Designing a minibinder against a DUF1284 protein

The starting design was a 64-residue minibinder that set three helices against its target, a DUF1284 domain-containing protein from the PVC group.

Target sequence: MISIKPHHFVDIVTALGEGRSDPEPHPYGHAVHTVTRQILADPDVKLRMEFGADDICSPCCHNVDGLCDDTIDISFRPQAPESKREYNLLLDQRWAERLDIEEGDVLTAREFCRRIRDRAGDITDIYRETPTDRTAARQSKLEKGVAEFLDQDR

Starting binder: SIVLTPRERFLNPKLRAFLAAIREQHPNASQEEIASLAVGAMDEDDRDDARALYEKLLAAGAVQ

Structure prediction before any mutation:
């Protein structure tokens, strides 16, 4: 079972749609590469929904006492908080609301991805601080990644 | 000299740090392999702009 933030799973699938299915170990030491490998190898792996530091964050150098100390670029999204932790929580809450998920819920990666396919719709309001042309590009990659992930059964 | 936008000024130190860390870990990798790994290390929101910044720096002789 993998503890994972909703937006972390969405980003893994988006990266898959971008052609990035095998990331290398990250300079920050976080576990994106190992969690990506587990999810893509077994779509039936169980995910526990986490809004705090998850299994990806656990070994990260920016995870200081369970809190991310990193920042995001707000030069193109000035209404977003500069704190990565605050911004990620907003995204996780918005994704959870859209996908009918509560913190602590357990679902398989396949089930999560099916909810994205069925419920995400237009993601503009989830990324409302970001210019719509950038979000449209993200949506295209996400849709491709969802299709590729769910097509593994065939 | 190269003029960087505010977006590029945010990305530049992260991109350069990732290029350096990955080069140290992969001493036999080609420069393009290192660049692809460094861009892939950026957050999802940043990857396309980081690739564009790398290409801009490369064309100007500002990266190896």
């Amino acid at each position: 079972m993998i503890s994972i933030k909703p937006h972390h799973f969405v980003d893994i699938v988006t990266a898959l749609g971008e052609g990035r299915s095998d990331p290398e170990p990250h300079p920050y030491g976080h576990a994106v590469h190992t969690v990506t490998r587990q999810i893509l190898a077994d779509p039936d792996v169980k995910l526990r929904m986490e809004f705090g530091a998850d299994d990806i964050c656990s070994p990260c150098c920016h995870n200081v006492d369970g809190l991310c100390d990193d920042t995001i670029d707000i030069s193109f999204r000035p209404q977003a908080p500069e704190s990565k932790r605050e911004y990620n929580l907003l995204l996780d809450q918005r994704w959870a609301e859209r996908l009918d998920i509560e913190e602590g819920d357990v679902l398989t990666a396949r089930e999560f991805c099916r909810r994205i396919r069925d419920r995400a719709g237009d993601i503009t309001d989830i990324y409302r601080e970001t210019p719509t042309d950038r979000t449209a590009a993200r949506q295209s990659k996400l849709e491709k990644g969802v299709a590729e992930f769910l097509d593994q059964d065939r | 000299s190269i003029v960087l936008t505010p977006r590029e000024r945010f990305l530049n130190p992260k991109l350069r740090a990732f290029l350096a860390a990955i080069r140290e870990q992969h001493p036999n990798a080609s420069q393009e392999e290192i660049a692809s790994l460094a861009v892939g290390a950026m957050d999802e929101d940043d990857r396309d702009d980081a690739r564009a910044l790398y290409e801009k720096l490369l064309a100007a002789g500002a990266v190896q």

Helix 1 lay along target loops, with binder R7 and F10 near target D73 and binder F18 against target H26, P27 and Y28. Helix 2 met target E24 and H26, while the acidic start of helix 3 faced target R77, R134, R138 and K141. All structures here were predicted, and every binding outcome was computed from them rather than measured.

Each step mutated the baseline, meaning the best design so far. The first, R7→F, replaced an arginine that formed a salt bridge with target D73 and leaned on F76. Predicted binding was far weaker, and the binder could not be placed reliably. Phenylalanine cannot pair with a carboxylate, which may explain the loss.

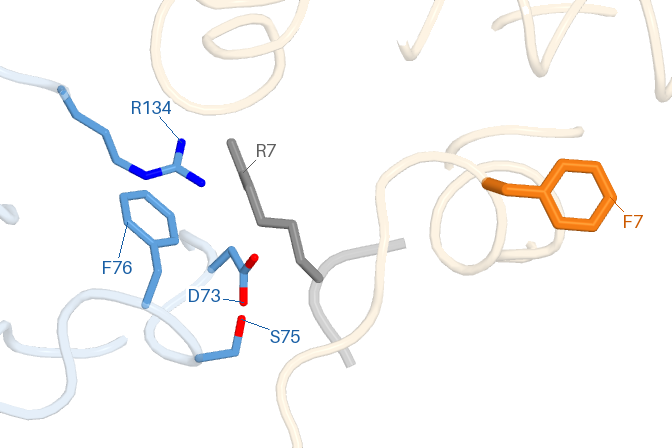
R7→F laid onto the earlier design's pose, with the old side chain gray, the new one orange and target D73, S75, F76 and R134 blue. These views use one predicted model apiece and draw its polar contacts as dashes; the description keeps to bonds found in a majority of the models.

D45→N neutralized an aspartate that bridged target R77 and R138. The modelled interface deteriorated. Asparagine touched target F76 and made a backbone hydrogen bond with R134, but the two arginines it had left apparently needed a negative partner.

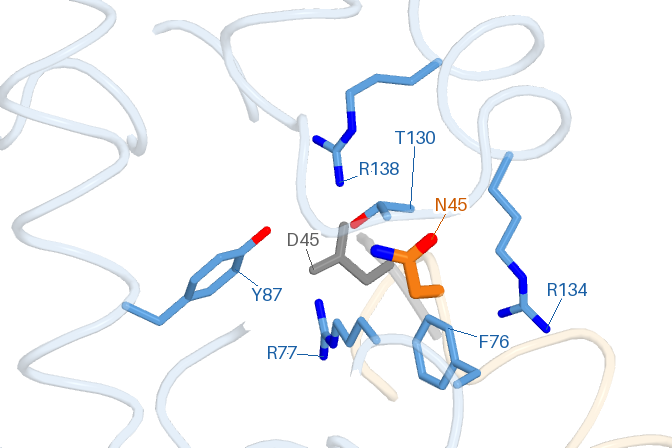
D45→N with target F76, R77, R134 and R138.

D43→W changed the binder loop residue paired with target K84. This was predicted to weaken binding. Tryptophan reached target I72, R77, K84 and Y87, yet the broader contact seemingly did not repay the lost salt bridge.

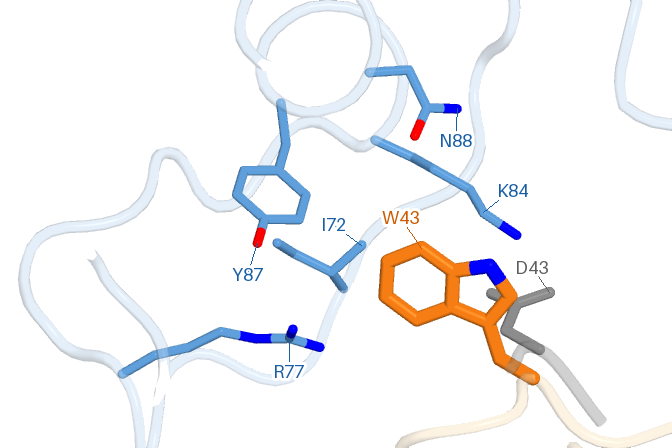
D43→W with target I72, R77, K84 and Y87.

D43→S/E44→G removed the same partner of target K84, along with a helix 3 glutamate that touched target T14 near E18. Predicted binding was weaker. Neither new residue held a steady contact, and glycine may also have loosened the helix.

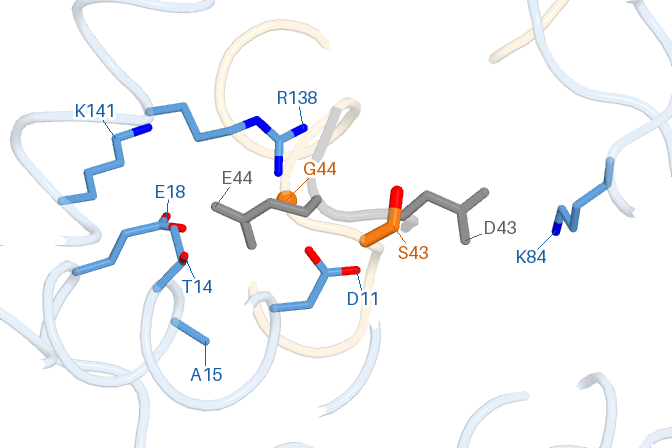
D43→S/E44→G with target T14, E18 and K84.

D49→V replaced a helix 3 aspartate that bridged target R134. The modelled interface improved, and this became the baseline. Valine only grazed R134, but binder E44 gained salt bridges to target R138 and K141, so the benefit may have come indirectly, through a shift in how the helix sat.

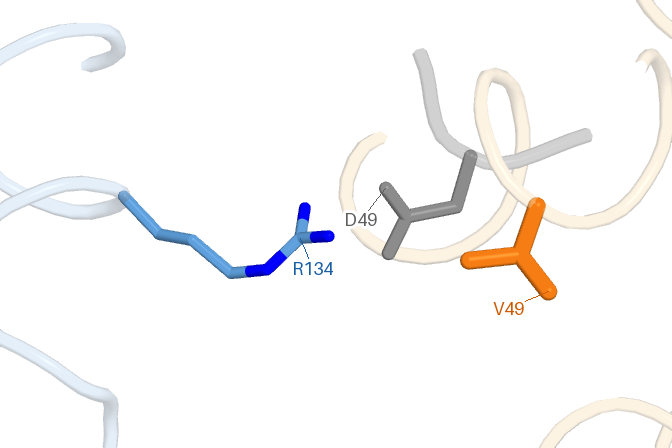
D49→V beside target R134.

In F10→W/P13→E/A41→L, the phenylalanine had rested on target I72 and D73, the proline had no steady partner, and the helix 2 alanine had met target H26 and P27. The combination was predicted to diminish binding. Tryptophan kept the same partners, leucine added target E24, and the glutamate found none. Binder E44 lost both salt bridges, though the contacts did not single out a cause.

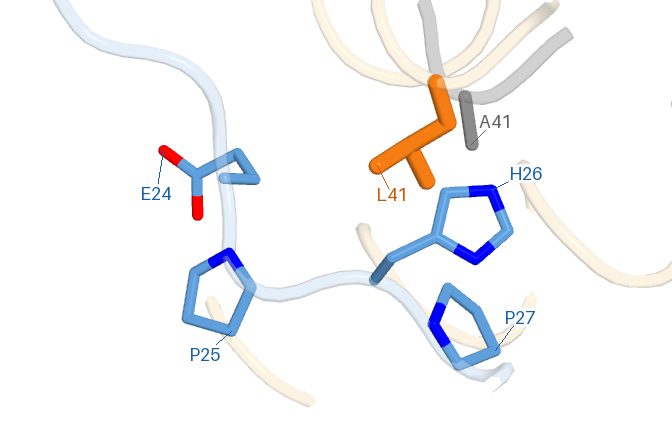
A41→L with target E24, P25, H26 and P27.

N12→L/R16→Q/R47→K altered two helix 1 residues without steady contacts and a helix 3 arginine that bridged target E18 and lay against R20. The modelled interface deteriorated. Lysine lost the bridge but stayed near the positive R20, plausibly leaving repulsion without compensation.

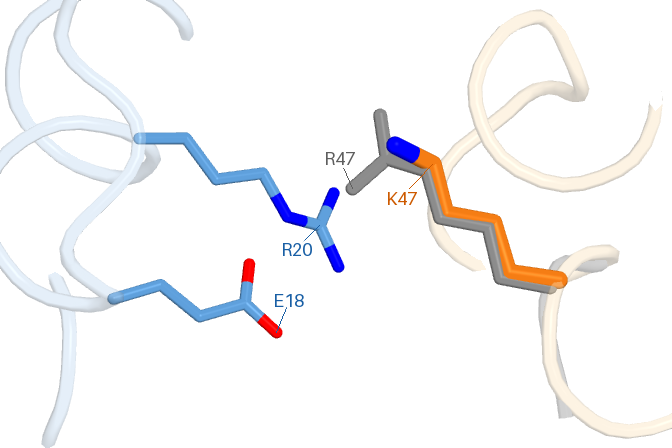
R47→K with target E18 and R20.

F10→N/D45→E/D46→W changed the ring on target I72 and D73, the aspartate between target R77 and R138, and another aspartate near target D73. Predicted binding was much weaker, with no dependable placement. Losing the ring, lengthening the acid or adding bulk could each have contributed.

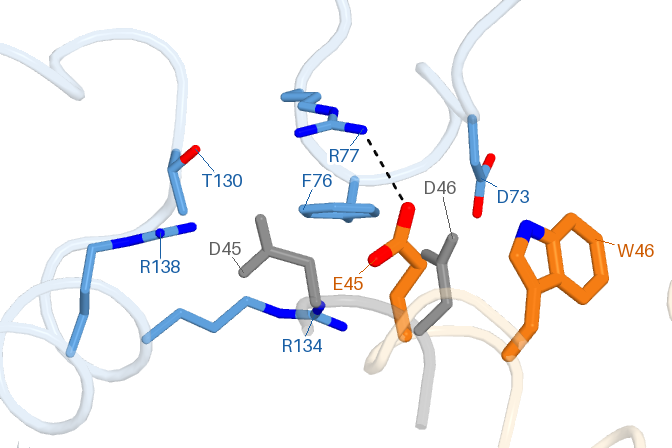
D45→E/D46→W with target D73, R77, R134 and R138.

P6→T/D45→E/V49→W lengthened the same bridging aspartate and replaced residues that brushed target S75 and R134. The modelled interface deteriorated sharply, and the binding mode was again uncertain. Suspicion fell on the shared D45→E, although it was never tested alone.

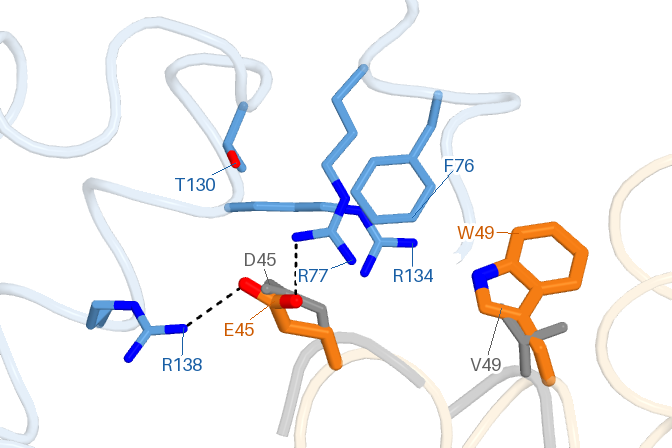
D45→E/V49→W with target F76, R77, R134 and R138.

P6→E/E44→W exchanged the proline near target S75 and the glutamate bridging target R138 and K141. The pair was predicted to weaken binding. The new glutamate rested on S75, while tryptophan hydrogen-bonded to target E18 and covered A137 and R138, perhaps too little return for the lost bridges.

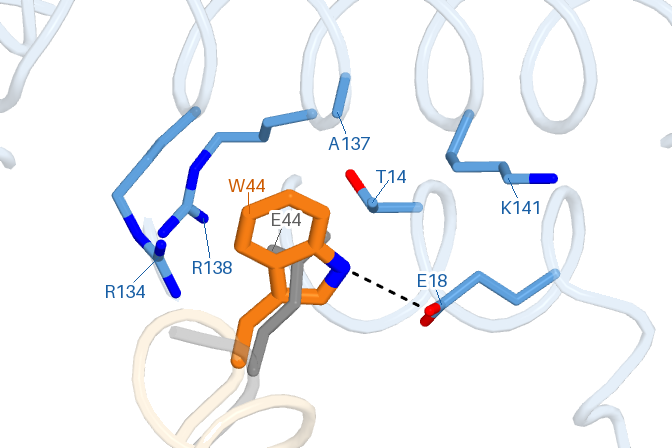
E44→W with target E18, A137, R138 and K141.

F10→W/S36→D/A41→L revisited the ring on target I72 and D73 and the alanine on target H26 and P27, together with a helix 2 serine that lacked a steady partner. Predicted binding was stronger, and all three mutations entered the baseline. Binder D36 formed a salt bridge and a backbone hydrogen bond with target R20, while W10 and L41 behaved as they had alongside P13→E. Binder E44 lost its bridges in both variants, so the difference probably lay in engaging R20, though keeping binder P13 may also have mattered.

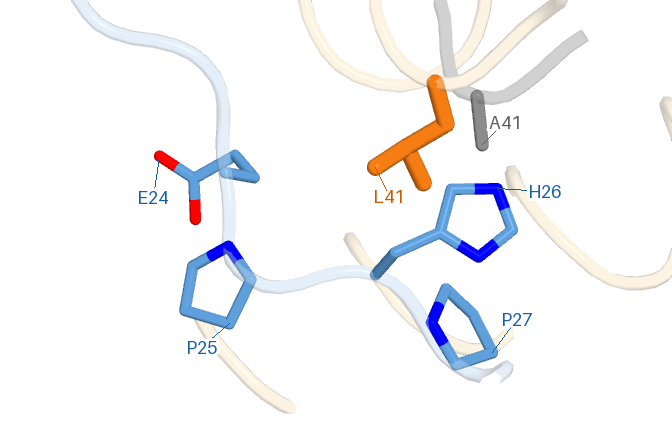
A41→L beside target E24, H26 and P27.

P6→Q/G40→K/D45→S replaced residues in light contact with target S75 and R20, plus the aspartate pairing with target R77 and R138. This was predicted to diminish binding greatly, and no trustworthy arrangement emerged. Loss of the acid was a likely contributor, and lysine near target R20 may have added repulsion.

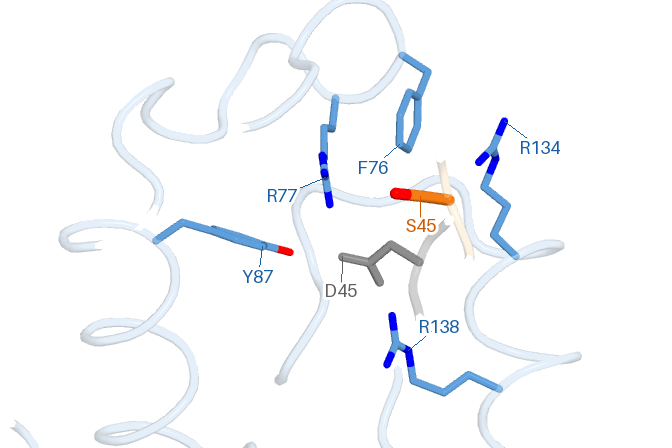
D45→S with target F76, R77, R134 and R138.

F18→Y/L41→G/E44→Q changed two residues lying against target H26 and P27, and the glutamate now touching target T14 and R138. The modelled interface deteriorated severely. Tyrosine hydrogen-bonded to the backbone of target E24 but left Y28, glycine scarcely reached target H26, and glutamine kept only R138. Thinner nonpolar contact along that target loop was a plausible cause.

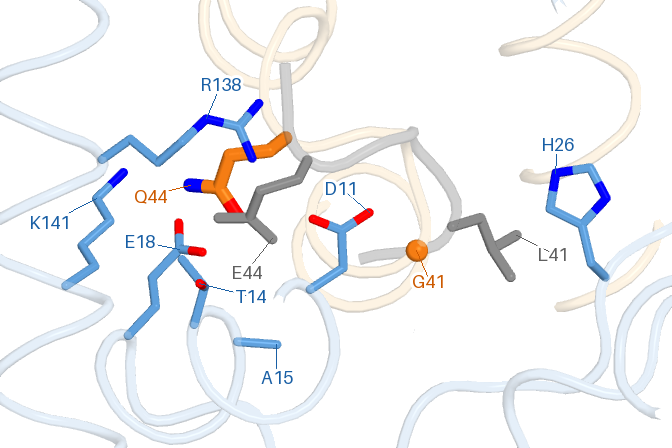
L41→G/E44→Q with target T14, E18, H26 and R138.

E44→Y/V49→D replaced that glutamate, which also sat near the like-charged target E18, and the valine skimming target R134. The pair was predicted to boost binding and was carried forward. Tyrosine fitted against target T14, E18, R138 and K141 and hydrogen-bonded to the R138 backbone, while aspartate restored the bridge to R134. Since valine had earlier beaten aspartate, tyrosine seemed the likelier source of the gain, but no variant isolated it.

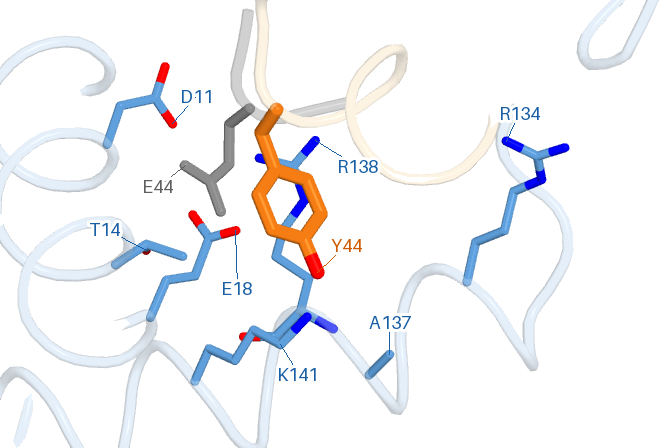
E44→Y with target T14, E18, R138 and K141.

R7→N/L41→H exchanged the arginine on target D73 and F76 and the leucine on target E24, H26 and P27. Predicted binding was weaker. Histidine preserved the leucine's contacts, whereas asparagine offered only a hydrogen bond to D73, suggesting that the arginine's charge and reach were missed.

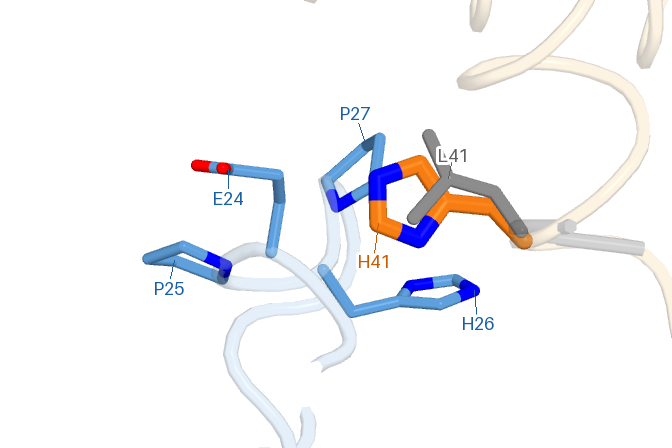
L41→H with target E24, H26 and P27.

L37→R replaced a helix 2 leucine resting on target E24. Predicted binding was essentially unchanged, and the baseline stayed. Arginine kept the contact and added a salt bridge to E24, whose benefit may have been offset by the cost of drawing both charges out of water.

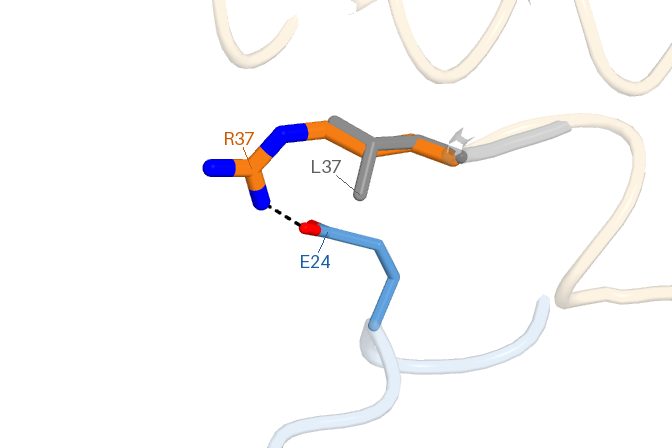
L37→R beside target E24.

The best design overall carried F10→W/S36→D/A41→L/E44→Y, with position 49 back at its original aspartate. Its interface was modelled with confidence, and its predicted binding was far stronger than at the start.

Final binder: SIVLTPRERWLNPKLRAFLAAIREQHPNASQEEIADLAVGLMDYDDRDDARALYEKLLAAGAVQ

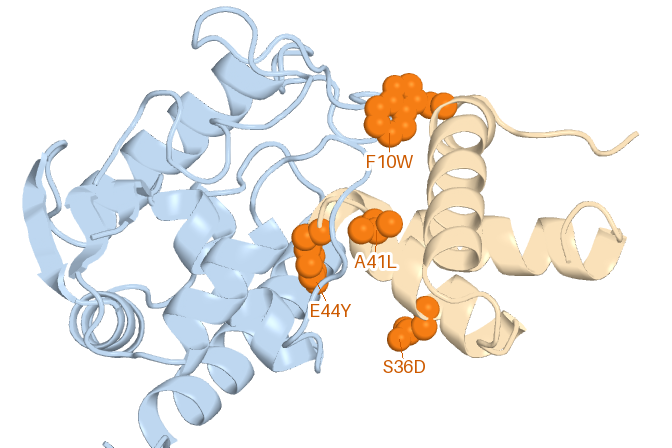
The final complex, with the target pale blue, the binder pale orange and side chains that differ from the start as orange spheres.

Against this target, the predictions favored well-placed opposite charges: binder R7 at target D73, binder D45 between target R77 and R138, binder D43 at target K84, and probably binder R47 at target E18 and binder D36 at target R20. Around these, they favored aromatic rings at binder positions 10 and 18, leucine at 41 and tyrosine at 44, although those preferences came from combined mutations. Position 37 accepted leucine or arginine, and position 49 appeared in improved designs as both valine and aspartate. The changes to avoid were replacing R7, D43 or D45, even with a close chemical relative in the case of D45, and combinations that put glycine at 41 or 44 or tryptophan into helix 3.